Client: The target is a Bet v I/Major latex protein domain-containing protein from Lamiales.

Target sequence: MVAITYDMEVPSSAPAAKMFKAMVLDADTLIPKIMPQAIKNVEILEGDGGVGTVKIIHFGEGSHYTSAKHRVEAIDKENLTHTYSIIEGDALAGVLESITYHIKIVPTEDGGCICKNRSIYNTKGEVEINDEKIKEGKEKAMAMFKAIEAYVQSNPDA

Starting binder: QLRRRFSPDWRIEREGDEWVLTAVVPERDGRVRQSLRLPASAPPSALRLAELMILKGARYYRRLAQ

The two are predicted to dock like this:
Amino acid sequence: MVAITYDMEVPSSAPAAKMFKAMVLDADTLIPKIMPQAIKNVEILEGDGGVGTVKIIHFGEGSHYTSAKHRVEAIDKENLTHTYSIIEGDALAGVLESITYHIKIVPTEDGGCICKNRSIYNTKGEVEINDEKIKEGKEKAMAMFKAIEAYVQSNPDA
Amino acid sequence: QLRRRFSPDWRIEREGDEWVLTAVVPERDGRVRQSLRLPASAPPSALRLAELMILKGARYYRRLAQ
């Protein structure tokens, strides 16, 4: 069992609190609205949206994947952090036991922020490399980030 | 230490008992930073997966910066 830790930092001119609200607090309704080709809808299976919530992400027609089951592990509105796990779904592709995401959004002095994402991939041992799925995942994640950023910058009351 | 062998925008180095892969690419609001760590004892297939992950990110973000 090998854990691969992937850290990514993306700077943004959007304010940190607004990015956190859009990416974490409002994401379940916002993302299907602004990018239905990526996420069709979110279905709550258990919980109220807070810690311990289990939900199904139904991916849109533009996705190679059908669905993923997420569990909310932590939300901290004061420190702008969020932890969630993918516990079932096509993204695990038989090669991963789970993926856990840690998000932290850090304000910068210029009024923008840095969005930090730490992903922990727990592999099942020997892995079969699927180049196309890796490429698709990276493209979709960044497209989603850019769409949320554009929404926040275009909607000052958001 | 491993020499840089795969891309001008990313590298791999051994740090103690870990492989560390890093990439930095230009972006409109600053630099997107990517780093990836795994045990140096990891099987070759896990290292290949890690290399693909950092490579795809670096290529995608470079295209966005154009």

Consultant: Every structure and outcome here is a computed prediction rather than a laboratory measurement.

Client: The first step changes binder Met53 to Phe, Ile54 to Gln and Gly57 to Val, all in the helix. Met53 rests against target Tyr6, Tyr121 and Ile134; the others hardly reach the target.

Consultant: Predicted binding is much weaker, with no reliable placement of the binder. Larger side chains at 53 and 57 may crowd the interface, but no mutation is isolated.

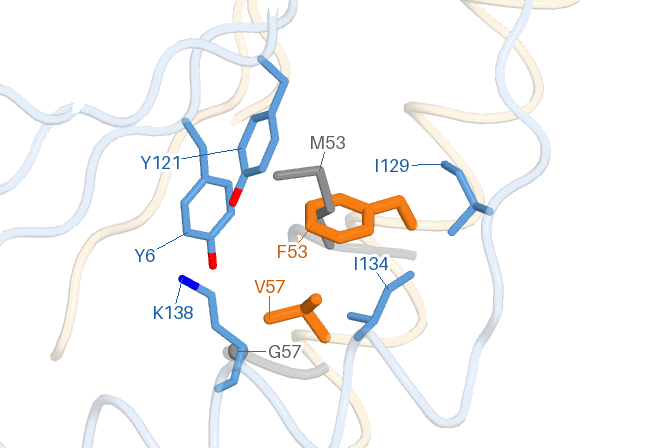
Binder Met53 to Phe and Gly57 to Val near target Tyr6, Tyr121 and Lys138, with old side chains gray, new ones orange and target residues blue. Throughout, dashed lines are the polar contacts of just the one model drawn; the discussion ignores those that don't recur across predictions.

Client: What about Arg37 to Thr, Met53 to Val and Tyr60 to Leu? Binder Arg37, on the fourth strand, pairs backbones with target Thr5, while helical Tyr60 meets target Glu139 and Met142.

Consultant: Much weaker predicted binding, and no dependable pose. Shortening both helix side chains plausibly removes nonpolar packing.

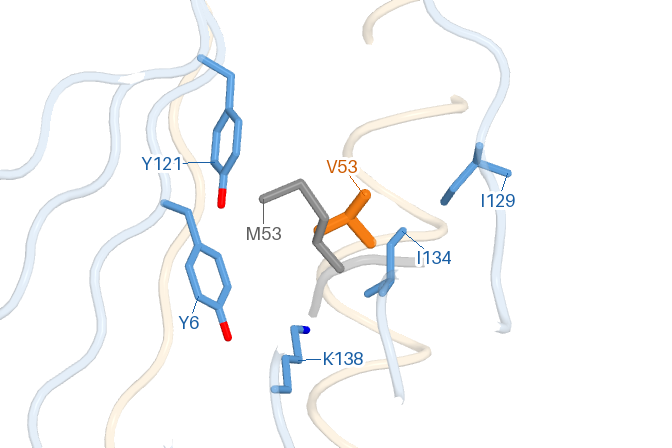
Binder Met53 to Val near target Tyr6, Tyr121 and Ile134.

Client: And Leu52 to Phe, Met53 to Arg and Lys56 to Tyr, along the helix? Leu52 touches target Ile129, and Lys56 lies against target Asp131, Ile134 and Lys135.

Consultant: Binding is predicted to be far weaker. The arrangement is uncertain, though arginine would bring charge into Met53's largely nonpolar surroundings.

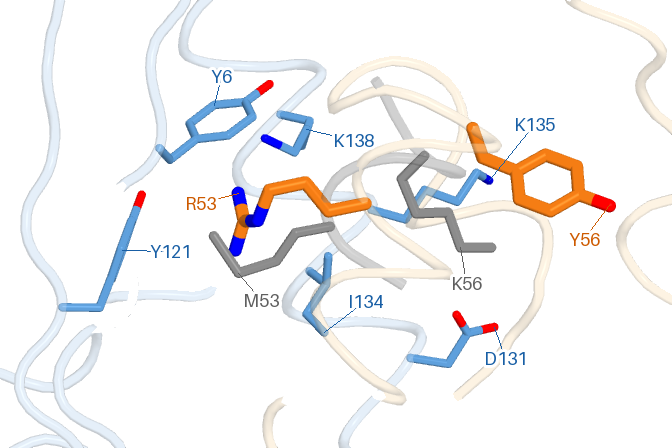
Binder Met53 to Arg and Lys56 to Tyr, overlaid on the earlier pose, near target Tyr6, Ile134 and Lys135.

Client: Next come Val32 to Met, Arg33 to Asp and Pro43 to Lys. On the strand, Val32 contacts target Val10 and Arg33 pairs backbones with target Glu9; loop residue Pro43 meets target Val2.

Consultant: Predicted binding weakens sharply, leaving no trustworthy complex. Repulsion between the aspartate and target Glu9 is one possible contributor.

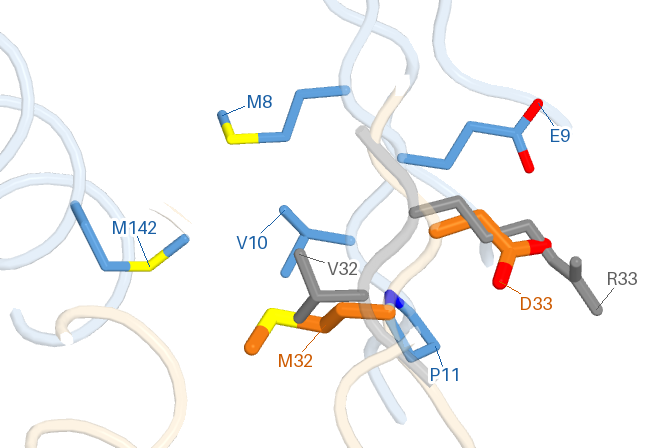
Binder Val32 to Met and Arg33 to Asp near target Glu9 and Val10.

Client: What does Leu38 to Gln do alone? That strand leucine sits against target Ile4.

Consultant: It makes predicted binding much weaker, without a credible pose. A polar amide probably suits that hydrophobic contact poorly.

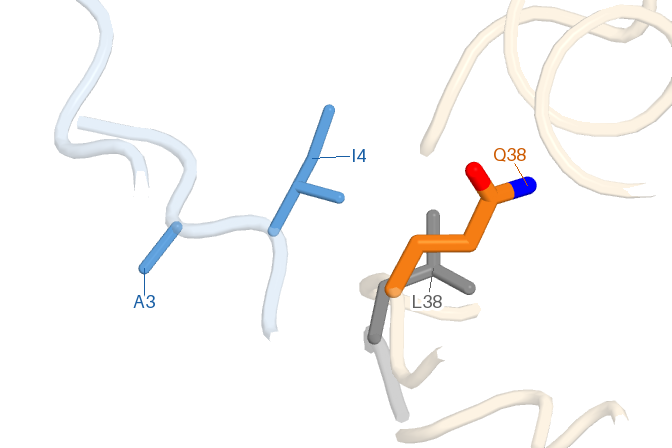
Binder Leu38 to Gln beside target Ala3 and Ile4.

Client: Take Leu36 to Lys, Leu49 to Tyr and Leu52 to Lys. Strand residue Leu36 touches target Tyr6; in the helix, Leu49 meets target Ile4 and Val127, and Leu52 target Ile129.

Consultant: Predicted binding is far weaker, so the start remains the working design. Placement is unreliable, but adding charges and a hydroxyl at nonpolar contacts may be costly.

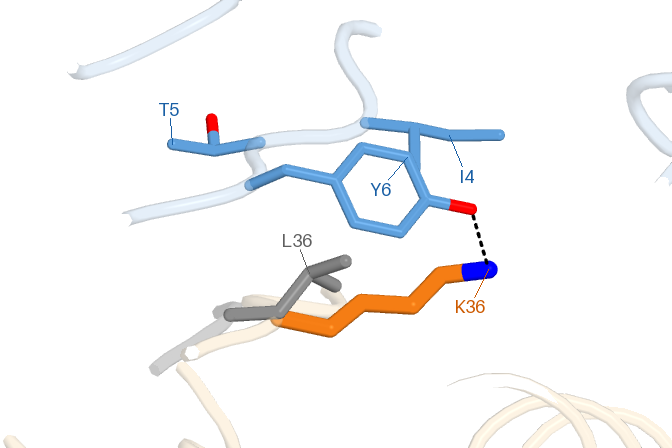
Binder Leu36 to Lys near target Ile4 and Tyr6.

Client: How about Glu27 to Thr, Arg31 to Pro and Leu49 to Phe? Loop residue Glu27 forms a salt bridge with target Lys146, strand residue Arg31 grazes target Glu9 and Pro11, and Leu49 meets target Ile4 and Val127.

Consultant: Predicted binding is much stronger, and this becomes the working design. Phe49 reaches target Val95, Leu96, Tyr121 and Ile134, while Thr27 and Pro31 only brush the target. The Glu27 salt bridge goes, and binder Arg48 gains one with target Asp131. The ring may fill a hydrophobic hollow better, though the mutations share the credit.

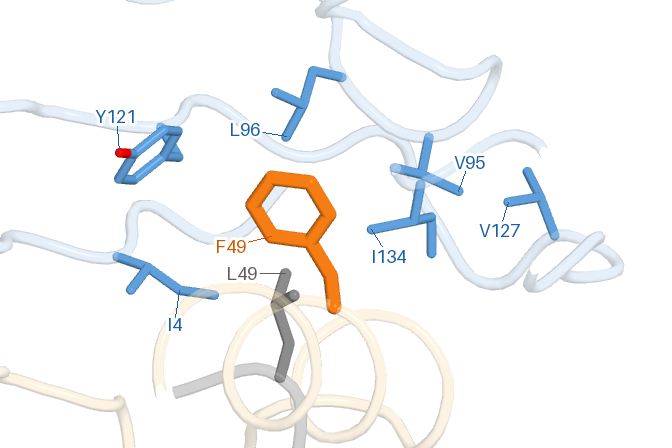
Binder Leu49 to Phe among target Val95, Leu96, Tyr121 and Ile134.

Client: And binder Trp10 to Val, on the second strand? The tryptophan just skims target Tyr6.

Consultant: Stronger predicted binding, so it is carried forward. The valine has no lasting target contact, but binder Gln34 gains packing with target Met8, and binder Ser45 hydrogen-bonds to target Val127's backbone, while some other contacts drop away. Removing bulk may help indirectly, letting the binder settle.

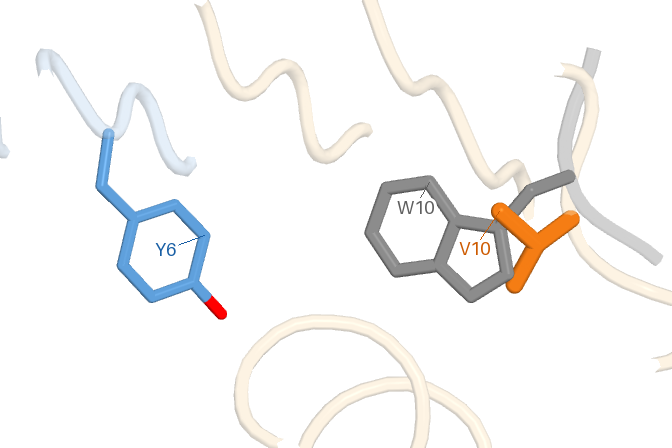
Binder Trp10 to Val near target Tyr6.

Client: Then Gln34 to Tyr? This strand glutamine hydrogen-bonds to target Tyr6 and lies against it and target Met8.

Consultant: Predicted binding becomes much weaker. Tyrosine keeps only the contact with target Met8, suggesting that glutamine's hydrogen bond and slimmer shape matter beside target Tyr6.

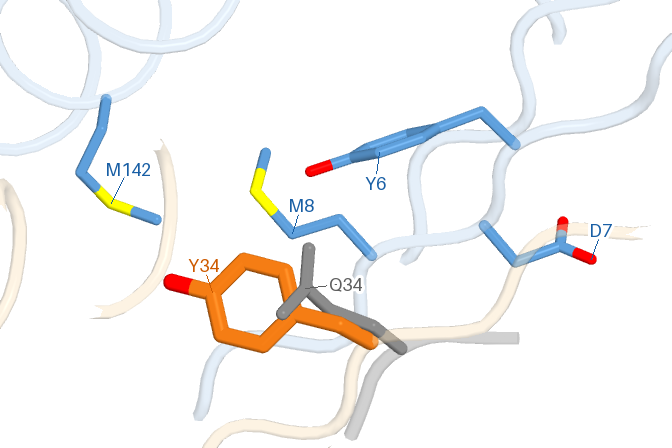
Binder Gln34 to Tyr near target Tyr6 and Met8.

Client: What of Leu36 to Gln, Arg37 to Val and Ala46 to Gly? Leu36 contacts target Tyr6, Arg37 pairs with target Thr5, and helical Ala46 grazes target Ile4 and Val127.

Consultant: This step weakens predicted binding. Gln36 touches target Ile4 and Tyr6, but Val37 loses the backbone hydrogen bond and Gly46 makes no steady contact. Looser strand pairing or a more flexible helix could be responsible.

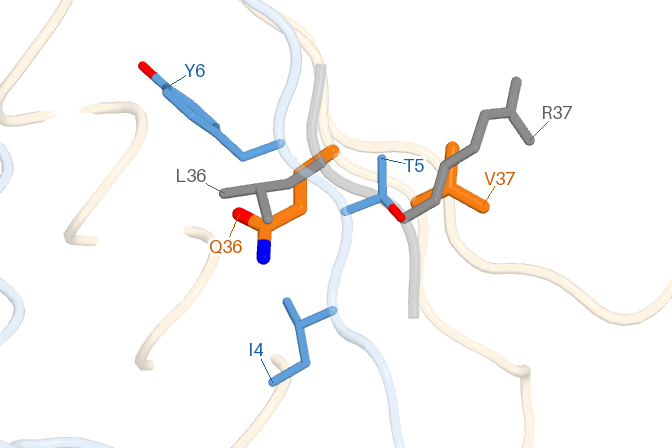
Binder Leu36 to Gln and Arg37 to Val along target Ile4, Thr5 and Tyr6.

Client: And Arg33 to Lys, where the binder's backbone pairs with target Glu9?

Consultant: Predicted binding is essentially unchanged, and the working design keeps arginine. Lysine preserves the backbone bond and the positive charge, which probably makes them interchangeable.

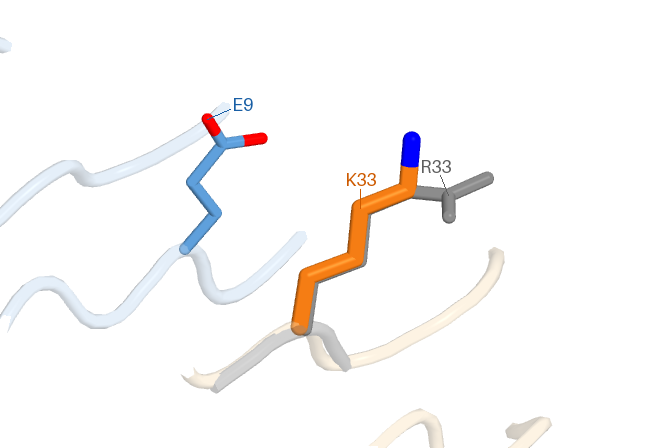
Binder Arg33 to Lys beside target Glu9.

Client: Consider Arg33 to Leu, Leu36 to Gln and Met53 to Asp. The strand residues meet target Glu9 and Tyr6, and Met53 now contacts target Tyr6, Ile134 and Lys138.

Consultant: The prediction is far weaker binding, with no convincing pose. Burying a short, charged aspartate is a likely cost, though the other mutations may contribute.

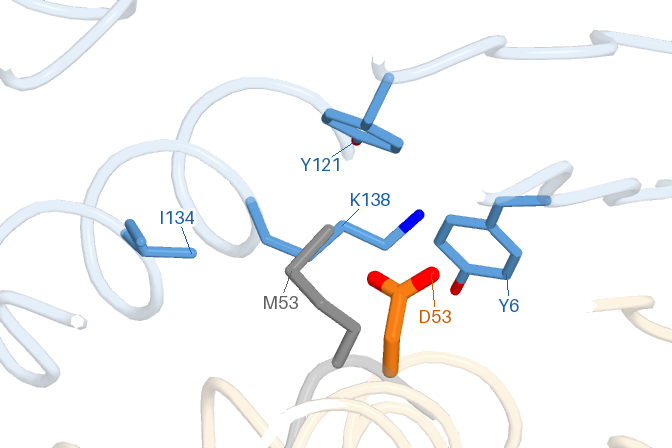
Binder Met53 to Asp, overlaid on the earlier pose, near target Tyr6, Ile134 and Lys138.

Client: What about Gln34 to Glu, Gly57 to Val and Tyr60 to Leu? Gln34 bonds to target Tyr6, Gly57 makes only glancing contact, and Tyr60 covers target Met142, Ala143 and Lys146.

Consultant: Predicted binding is weaker. Glu34 retains the hydrogen bond, Val57 meets target Met8 and Lys138, and Leu60 meets target Glu139 and Met142. Losing the broad aromatic ring may outweigh the added packing, but the causes aren't separable.

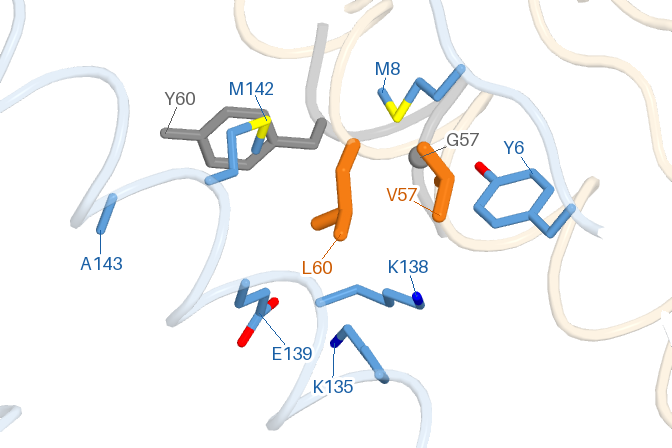
Binder Tyr60 to Leu and Gly57 to Val near target Met8, Lys138 and Met142.

Client: And Met53 to Glu with Tyr60 to Asp? Those helix residues pack around target Ile134 and Met142, respectively.

Consultant: Together they give much weaker predicted binding. Glu53 merely grazes target Lys138, and Asp60 touches target Met142 but sits near negatively charged target Glu139. Lost packing and repulsion are both plausible.

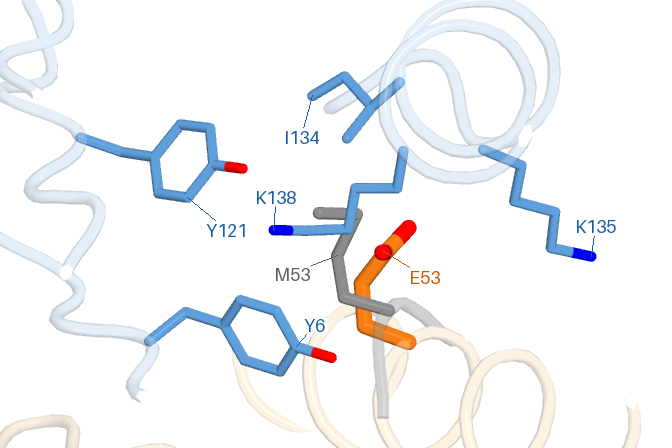
Binder Met53 to Glu near target Tyr6, Ile134 and Lys138.

Client: On the strand, how do Val32 to Ala, Arg33 to Asp and Arg37 to His fare? Val32 touches target Val10; the arginines pair with target Glu9 and Thr5.

Consultant: Predicted binding comes out weaker. The backbone bonds survive, but Ala32 loses target Val10 and Asp33 puts like charge beside target Glu9. Side chains apparently matter even when the pairing holds.

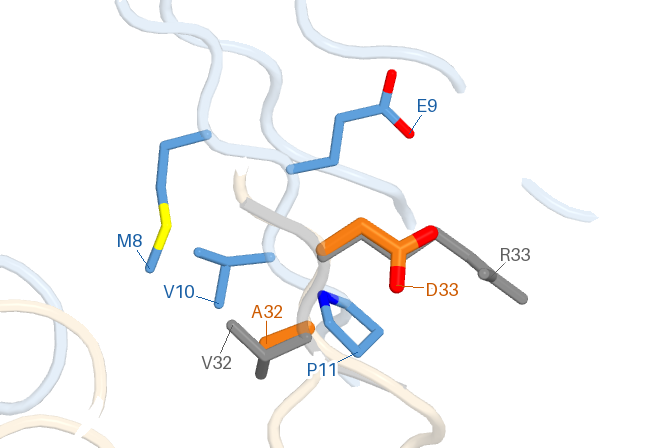
Binder Arg33 to Asp and Val32 to Ala near target Glu9, Val10 and Pro11.

Client: What if the only mutation is Leu36 to His, against target Tyr6?

Consultant: Binding is predicted to weaken. Histidine still touches that ring, but binder Met53 loses contact with it. Leucine's nonpolar shape probably supports this cluster better.

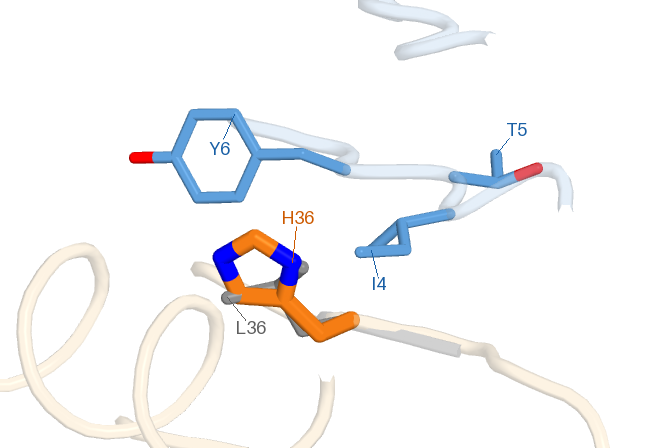
Binder Leu36 to His near target Ile4 and Tyr6.

Client: Next are Leu38 to Val and Lys56 to Glu. Leu38 now only brushes target Ala3 and Ile4; Lys56 lies along target Lys135 and Lys138 and forms a salt bridge with target Glu139.

Consultant: Predicted binding strengthens, and both join the working design. Val38 stays nonpolar, lightly touching target Ile4. Glu56 keeps the lysine contacts, whose positive charge may offset having target Glu139 nearby. Binder Ala46 also gains target Ile4, and binder Arg48 and Leu52 engage target Asp131. Neither mutation can be credited alone.

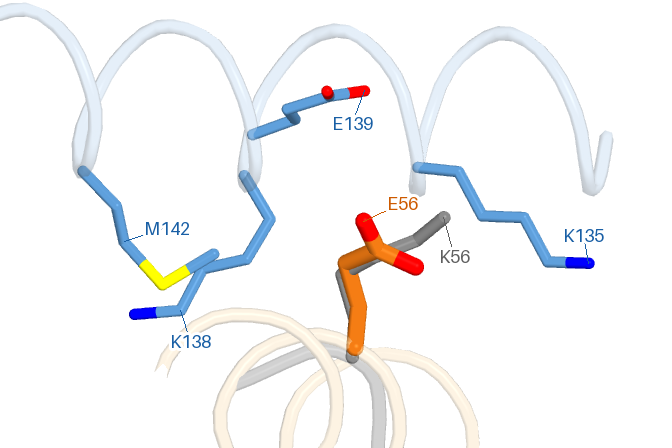
Binder Lys56 to Glu among target Lys135, Lys138 and Glu139.

Client: How do Met53 to Phe and Gly57 to Val do here? Met53 contacts target Tyr6, Ile134 and Lys138; Gly57 skims target Lys138 and Met142.

Consultant: They weaken predicted binding. Phe53 trades target Ile134 for Tyr121, and Val57 meets target Met8, Lys138 and Met142. Contacts slip elsewhere, including binder Gln34 with target Met8, so the bulk may shift the fit.

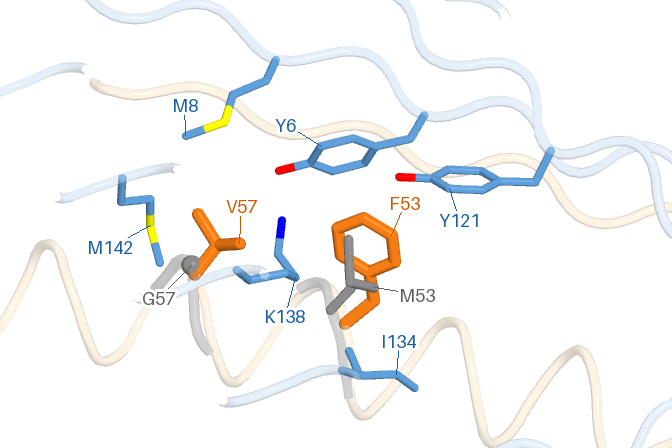
Binder Met53 to Phe and Gly57 to Val near target Tyr6, Met8 and Lys138.

Client: And Met53 to Trp with Arg59 to Asp? Met53 has those same partners, while helical Arg59 has no consistent target contact.

Consultant: Weaker predicted binding. Trp53 keeps methionine's partners and adds target Gly137; Asp59 stays off the target. The contacts don't explain the loss.

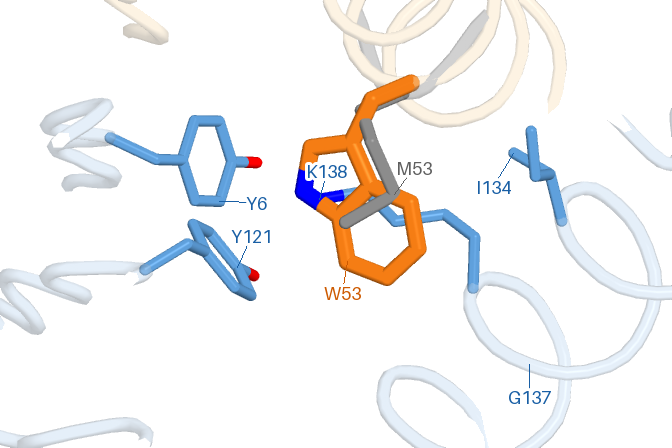
Binder Met53 to Trp near target Tyr6, Ile134 and Gly137.

Client: Which design ranks best overall?

Consultant: The one carrying Trp10 to Val, Glu27 to Thr, Arg31 to Pro, Leu38 to Val, Leu49 to Phe and Lys56 to Glu. Its predicted binding is much stronger than the start's, with a confidently modelled interface.

Its sequence: QLRRRFSPDVRIEREGDEWVLTAVVPTRDGPVRQSLRVPASAPPSALRFAELMILEGARYYRRLAQ

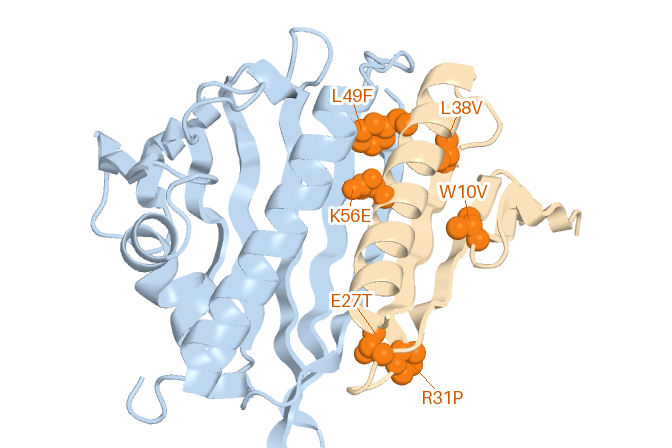
The whole final complex, target pale blue and binder pale orange, with side chains that differ from the start as orange spheres.

Client: So what does this target want from a binder?

Consultant: The predictions favor a paired strand beside a closely packed helix. Binder positions 33, 35 and 37 make backbone hydrogen bonds with target Glu9, Asp7 and Thr5, and either arginine or lysine suits 33. Alongside, they favor Val32 against target Val10, hydrogen-bonding Gln34 and nonpolar Leu36 against target Tyr6, and a nonpolar residue at 38.

On the helix, they favor aromatic Phe49 near target Ile4, Tyr121 and Ile134, flexible Met53 against target Tyr6 and Ile134, and tyrosines at 60 and 61 over target Met142. Glu56 fits beside the target's lysines, and valine is preferred to tryptophan at binder position 10. The evidence for 32, 49, 53, 56 and 60 comes from combined mutations, and 61 is never varied.

Avoid tyrosine at 34, polar residues at 36 or 38, and probably aspartate at 33 or 60 and extra bulk at 57. Keep methionine at 53: every variant replacing it, always alongside other mutations, has weaker predicted binding.